User: A tyrosine on a strand of my target, the DUF1934 domain-containing protein from Phascolarctobacterium, offers a binder both a ring to lean on and a hydrogen-bonding partner.

The target sequence: MEMKKVRIHVKSYEKNNNEKAAIETVSFGRMAEKNGKFYVFYDETEAVGMQGTKTTIKWNYDNVVIIRSGTVESRQEFAQGLECISVYKTPYITFGLKTNTEYLYVYCRDGIWNIELEYMLEIAGQEQSEMKIKITIEEDAHGH

The starting minibinder: MKKNAYIIKADISEKTYKKRYKRYQKIVEKESKKEGLSPEIIEKVTEFLMSSLSGYPADLPFN

This is the structural model for those sequences.
Amino acid sequence: MEMKKVRIHVKSYEKNNNEKAAIETVSFGRMAEKNGKFYVFYDETEAVGMQGTKTTIKWNYDNVVIIRSGTVESRQEFAQGLECISVYKTPYITFGLKTNTEYLYVYCRDGIWNIELEYMLEIAGQEQSEMKIKITIEEDAHGH
Amino acid sequence: MKKNAYIIKADISEKTYKKRYKRYQKIVEKESKKEGLSPEIIEKVTEFLMSSLSGYPADLPFN
Repeated sequence: MEMKKVRIHVKSYEKNNNEKAAIETVSFGRMAEKNGKFYVFYDETEAVGMQGTKTTIKWNYDNVVIIRSGTVESRQEFAQGLECISVYKTPYITFGLKTNTEYLYVYCRDGIWNIELEYMLEIAGQEQSEMKIKITIEEDAHGH
Repeated sequence: MKKNAYIIKADISEKTYKKRYKRYQKIVEKESKKEGLSPEIIEKVTEFLMSSLSGYPADLPFN
């Protein structure tokens, strides 16, 4: 599987009750395409509080799966209208997660992949949060 | 210098951050009663939740 260097920009927004927060991050990793599915792989760092965790984002135009492995382990699947029940594992304890995908839009523009995602998140049966995430993946050419 | 991720922008008030941290911490405390986790480990797990689910690392976003 041939891979290219990419920059992954994530803009996330969380709302719970009247609480609002947004954060933007940039990660660097590698991207591959196989059988009409796209993959990015990158390591989480201490700067984002997840050292020792690897993140994989797997997608096509209708489905996105975010996989974390290592220190934190989780697998969350998103597709329009999909309810996903999953586990979130740490070295110490495991939580149940539930997500309901309200909106998913995947497109490629000028060679840049964009994933727009809105979902409700519930942790261990607690009150739900509204999540909005935009992921942009573009080639990170360092040839100059 | 090896860099895998950066926070470019954090648009969250200190009040909101503390409320979110406390909410996640309560979830962790409830789940940890069965396991008997130390306060230090509860803090680490709370930081994992803040980082991976909210995108906010535990280190000082409000310098």

How do they fit together?

Model: All the complexes here are predicted, and each effect on binding is computed from their interfaces rather than measured. That tyrosine is target Tyr88, which lies against the binder's second helix. Both binder helices meet a hydrophobic patch formed by target Tyr92, Ile93 and Phe95, and the first also reaches target Glu14 and Glu19. The binder's first strand pairs with the target backbone from Ala22 to Val26. Each variant is compared with the reference, the best design so far.

User: What does I7V/S52T do to the starting binder?

Model: Computed binding goes up, and this variant becomes the reference. On the binder's strand, Val7 only grazes the target, as isoleucine does. In the second helix, Thr52 keeps serine's hydrogen bonds to target Arg68 and Tyr88, while its packing shifts from target Met50 to Arg68. The extra methyl may improve the fit, but neither change is tested alone.

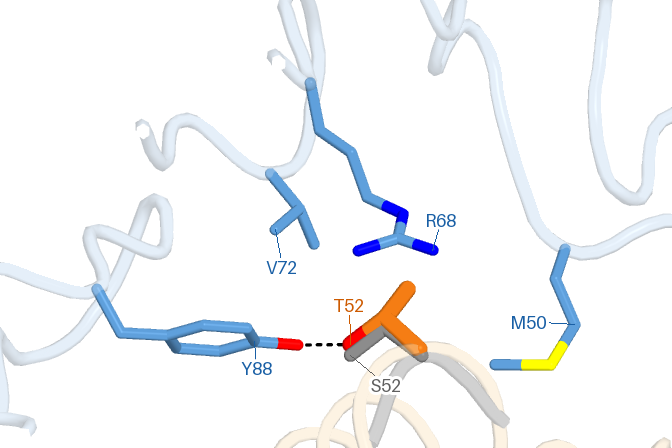
S52T near target Met50, Arg68 and Tyr88, with the old side chain gray, the new one orange and target residues blue. Each close-up shows one of several predicted models, with close polar atoms joined by dashes; the text goes by what most predictions agree on, which may be fewer bonds.

User: What about K2N, in the binder's opening loop?

Model: The predicted effect is neutral, so the reference stands. Lysine has no stable partner here, and asparagine only brushes target Glu46, suggesting that the position contributes little.

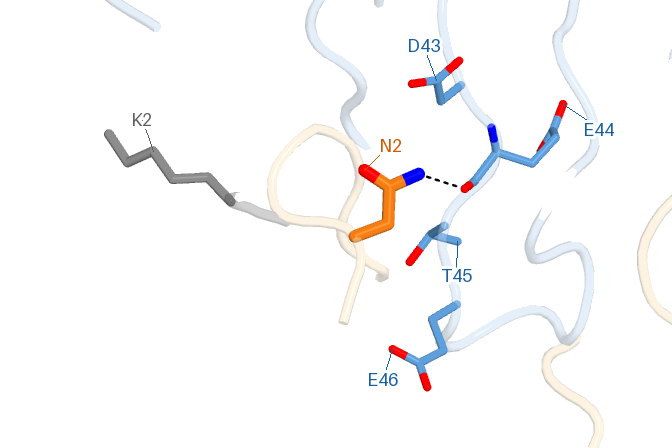
K2N near target Thr45 and Glu46, with the old binder laid onto the new pose.

User: And K30E, in the first helix?

Model: Computed binding holds level, and the binder keeps Lys30. Glutamate turns a glancing contact with target Gln126 into a hydrogen bond, but such bonds compete with water and may bring little net gain.

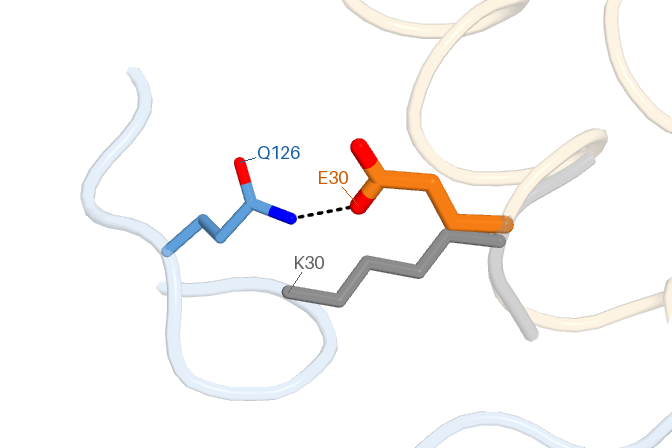
K30E beside target Gln126.

User: How does I8L fare on the strand?

Model: It makes no clear difference to computed binding, so binder Ile8 stays. Leucine adds contact with target Thr25 and retains the backbone hydrogen bond to target Glu24, which either isomer can supply.

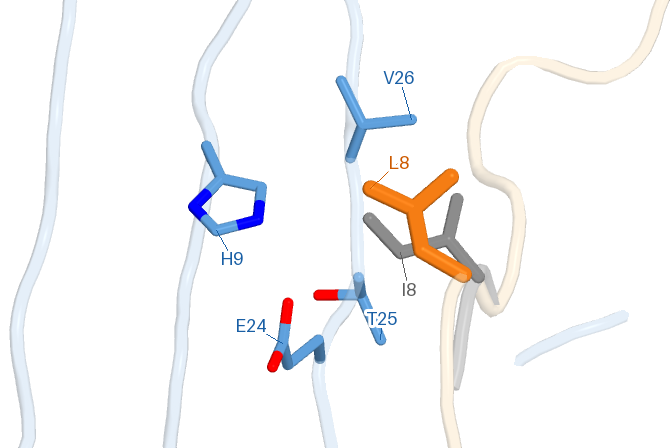
I8L opposite target Glu24, Thr25 and Val26.

User: What happens with Y56F, in the loop after the second helix?

Model: The predicted effect is positive, and Y56F joins the reference. Removing the hydroxyl gives up a hydrogen bond to target Glu14, but the ring now rests on target Ala22 as well as Ala21 and Ile23. Binder Val7 and Ala10 also gain contact with target Ile23. A purely nonpolar ring seems to settle better on this stretch of strand.

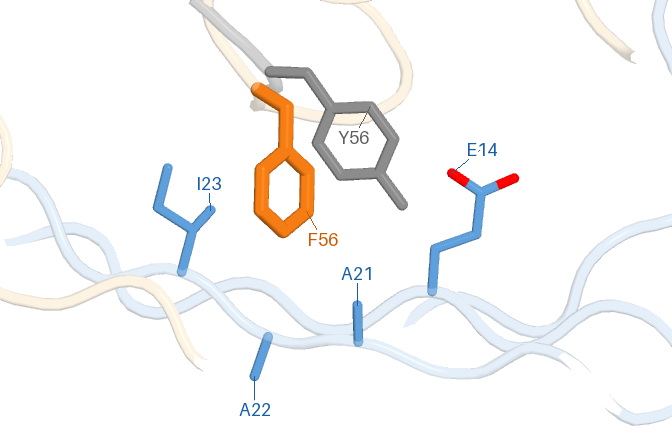
Y56F with target Glu14, Ala21, Ala22 and Ile23.

User: What does K2N do on this reference?

Model: Again computed binding hardly moves, and the change is left out. The residue trades a faint touch on target Glu46 for one on Thr45. Elsewhere, binder Ser51 gains a hydrogen bond to the backbone of target Val48, without evident benefit.

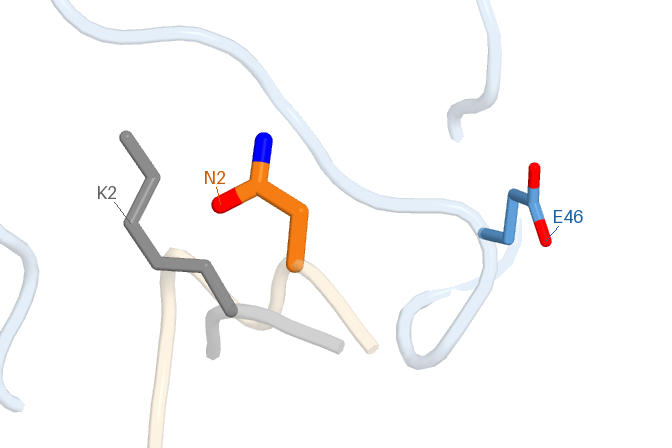
K2N beside target Glu46.

User: And R23H, in the first helix?

Model: The predicted effect is negligible, so binder Arg23 remains. Arginine forms salt bridges with target Glu14 and Glu19 and a hydrogen bond with target Ser129, whereas histidine merely skims target Gln126. Neighbours may compensate, since binder Thr16 and Lys19 engage target Glu19, and binder Arg20 takes over the bond to target Ser129.

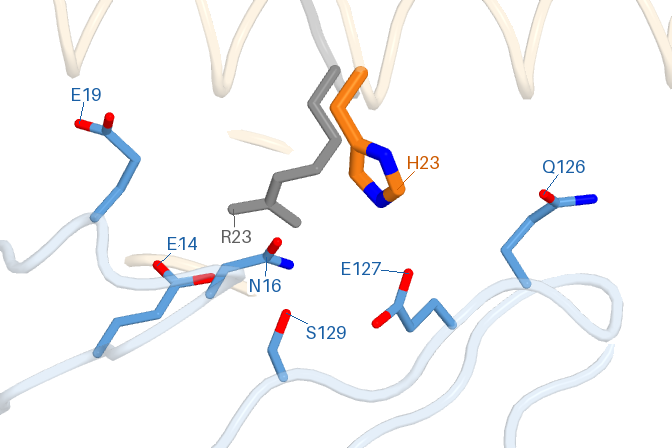
R23H among target Glu14, Glu19, Gln126 and Ser129.

User: What comes of V45I, in the second helix?

Model: Computed binding goes down, and valine is retained. Both side chains sit against target Tyr92, Ile93 and Phe95, so their contacts do not explain the drop. Perhaps the space is too snug for another carbon.

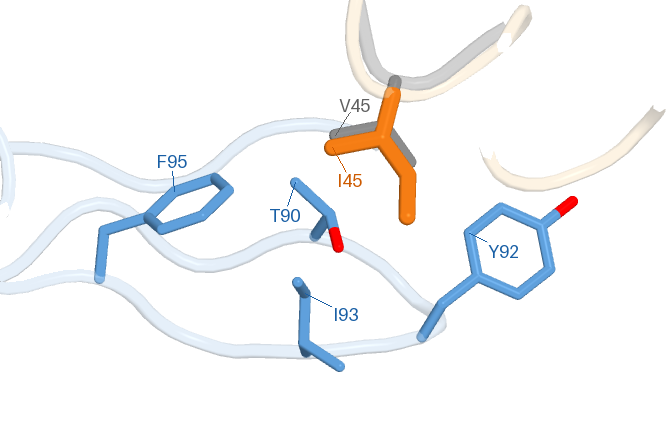
V45I against target Tyr92, Ile93 and Phe95.

User: How about K2H/Y24M?

Model: This pair has a negative predicted effect and is set aside. Binder His2 finds no lasting partner. In the first helix, Met24 still touches target Ile123 but lacks tyrosine's packing and hydrogen bond with target Glu14. Given the indifference to K2N, Y24M is the likelier cause, though it is not isolated.

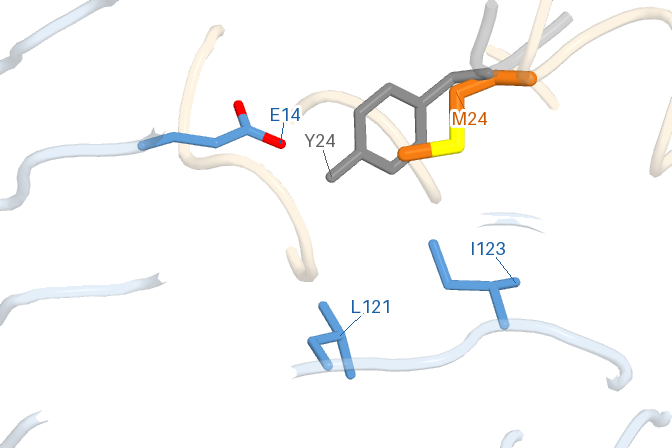
Y24M with target Glu14, Leu121 and Ile123.

User: What does V45S do?

Model: Computed binding goes down sharply, so binder Val45 stays. Serine keeps contact with target Tyr92 but loses Ile93 and Phe95. A small polar group probably covers this greasy patch poorly. Together with V45I, this suggests that both size and hydrophobicity matter here.

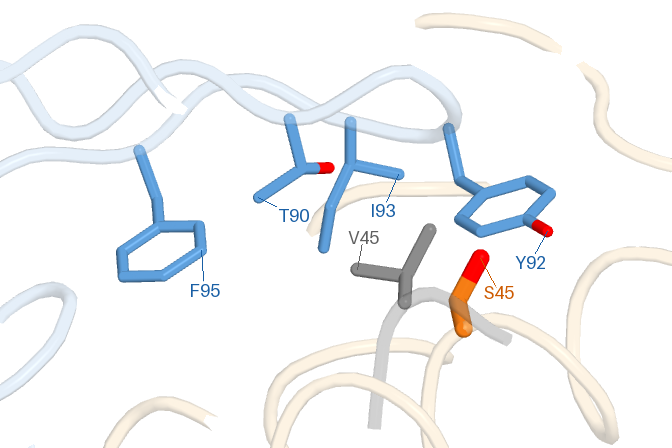
V45S facing target Tyr92, Ile93 and Phe95.

User: And R23D/T52E, with a change in each helix?

Model: The predicted effect is strongly negative, and neither is adopted. Binder Asp23 loses arginine's salt bridges and puts a negative charge near target Glu127. Binder Glu52 gains a salt bridge with target Arg68 but forfeits the hydrogen bonds Thr52 makes to target Arg68 and Tyr88. Repulsion, the lost bonds or both could be responsible.

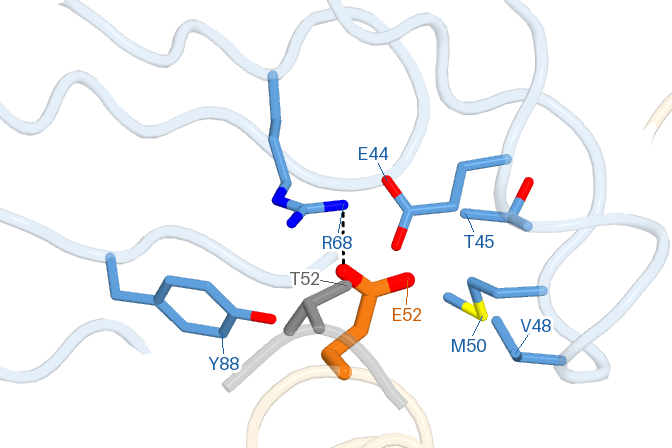
T52E near target Met50, Arg68 and Tyr88.

User: Where does E35F/F48L lead?

Model: Computed binding goes down, leaving the reference as it is. In the first helix, Phe35 meets target Ile93 just as glutamate does. In the second, Leu48 keeps target Val72 and Thr90 and picks up Thr71, but loses Met50 and Tyr92. Leucine may span these loops less well than an aromatic ring, although the two changes cannot be separated.

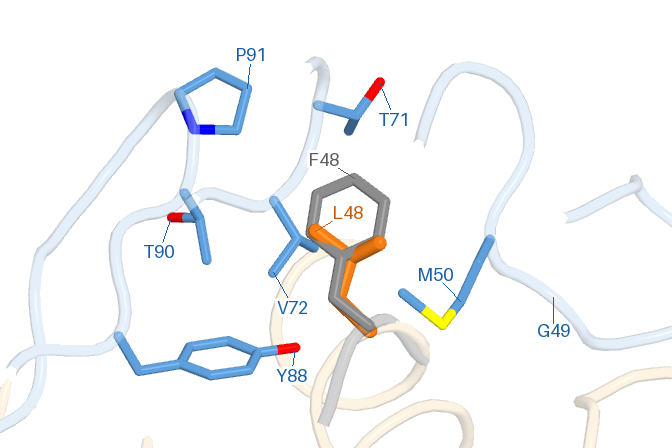
F48L among target Met50, Thr71, Val72, Tyr88 and Thr90.

User: What about I41A, in the second helix?

Model: Its predicted effect is negative, so isoleucine stays. Alanine still reaches target Tyr92, but a lone methyl presumably buries less of that ring. Binder Arg20 also loses contacts with target Glu14 and Glu19, so the cause may not be purely local.

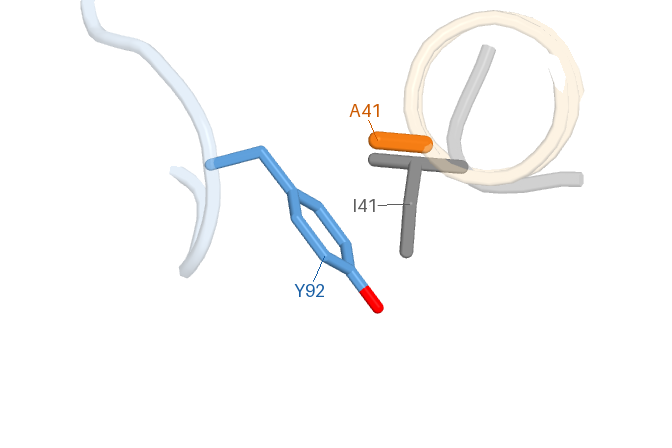
I41A beside target Tyr92.

User: How does R20M fare in the first helix?

Model: Computed binding goes up, making this the new reference. Arginine forms salt bridges with target Glu14 and Glu19, while methionine only grazes target Glu14 and Ala21. Binder Lys19 now pairs with target Glu19, but the contacts do not readily explain the gain. One possibility is less crowding of positive charge beside binder Lys19 and Arg23.

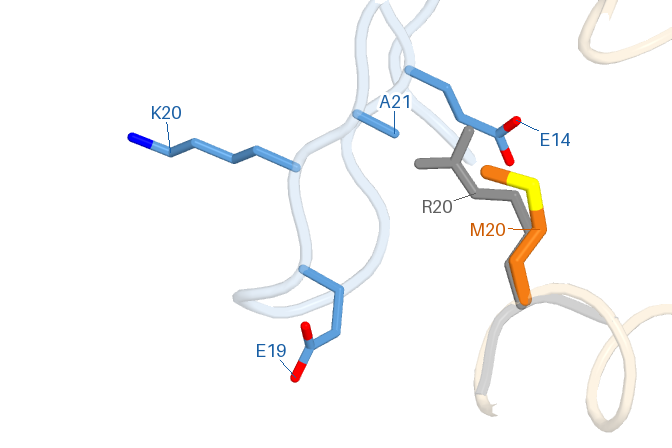
R20M near target Glu14, Glu19 and Ala21.

User: And D11E, on the strand?

Model: Computed binding is essentially unchanged, and aspartate stays. Glutamate keeps the backbone hydrogen bond with target Ala22, though it no longer nestles against that residue.

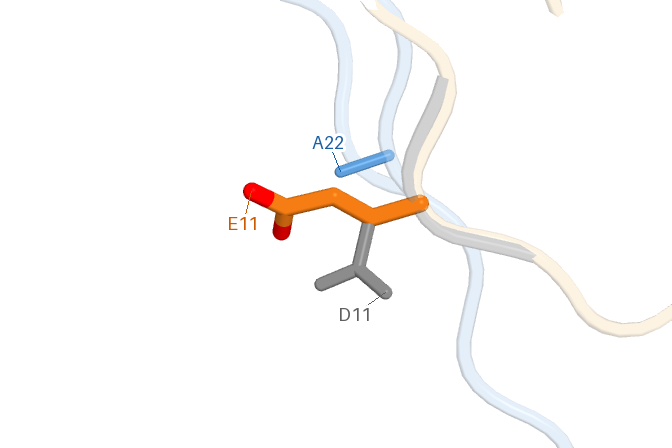
D11E opposite target Ala22.

User: What does D11F do at the same spot?

Model: The predicted effect is neutral too, so it is not carried forward. Phenylalanine preserves both the packing and the backbone bond with target Ala22. Since acidic and aromatic residues fare alike, the backbone probably does the work here.

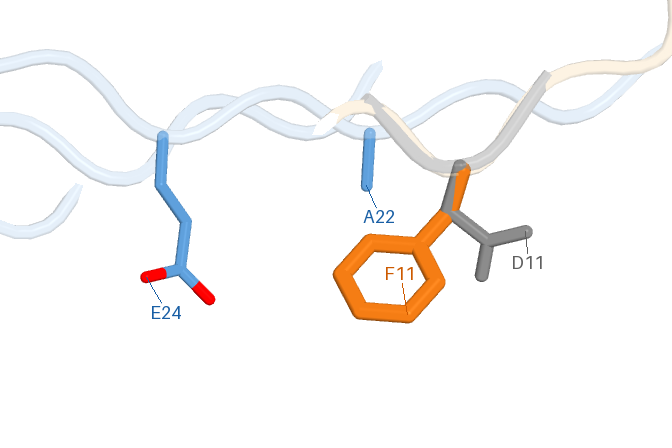
D11F with target Ala22 and Glu24.

User: What about A10F/D11E?

Model: Computed binding stays about level, and the reference holds. Binder Phe10 lies on target Ile23 as alanine does, and binder Glu11 maintains the backbone pairing with target Ala22. The larger ring finds no new partner, which may be why the pair adds nothing.

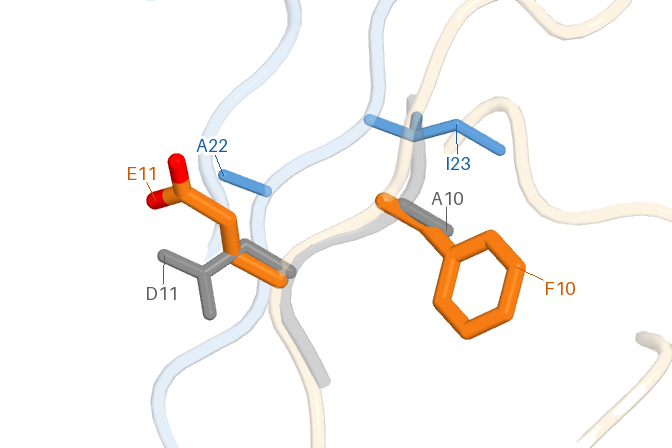
A10F/D11E alongside target Ala22 and Ile23.

User: And Y24L, in the first helix?

Model: The predicted effect is negative, so the binder keeps Tyr24. In this reference, tyrosine rests against target Ile123, which leucine scarcely reaches. Binder Ile27 also loses contact with target Phe95. The ring's size and shape seem useful here, a reading that also fits the variant containing Y24M.

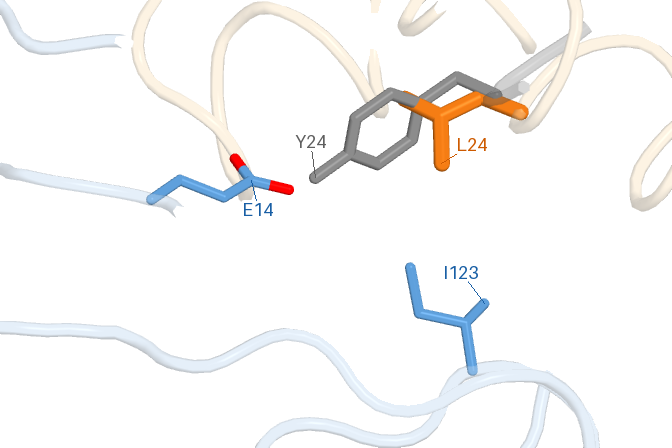
Y24L near target Glu14 and Ile123.

User: Which design comes out best overall?

Model: The one carrying I7V/R20M/S52T/Y56F. Its computed binding is far above that of the start, and its interface is predicted with confidence.

Its sequence: MKKNAYVIKADISEKTYKKMYKRYQKIVEKESKKEGLSPEIIEKVTEFLMSTLSGFPADLPFN

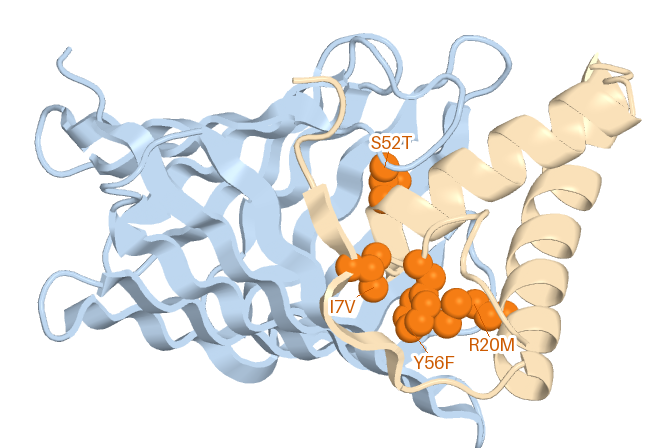
The final complex, with the target pale blue, the binder pale orange and the side chains that differ from the start as orange spheres.

User: What does this target want from a binder?

Model: The predictions favor a strand paired with target Ala22 to Val26, backed by helices that cover the hydrophobic surface. Strand positions 8, 10 and 11 tolerate the side chains tried, while at binder position 56, which lies on the same target strand, phenylalanine is preferred to tyrosine.

In the second helix, they favor a sizeable hydrophobic residue such as Ile41 on target Tyr92, and compact, nonpolar Val45 against target Tyr92, Ile93 and Phe95. Aromatic Phe48 and small, hydrogen-bonding Thr52 also look suitable in the binder, though that evidence comes from paired changes. Binder Leu49 and Leu53 cover target Tyr88 but are untested. In the first helix, the preference is for Tyr24 against target Ile123 and for methionine over arginine at position 20.

The predictions argue against shrinking binder positions 24 and 41, and against enlarging position 45 or, above all, making it small and polar. Acidic residues at binder positions 23 and 52 together are also best avoided. Across these variants, well-fitted nonpolar packing is a better guide to computed binding than an added salt bridge or hydrogen bond.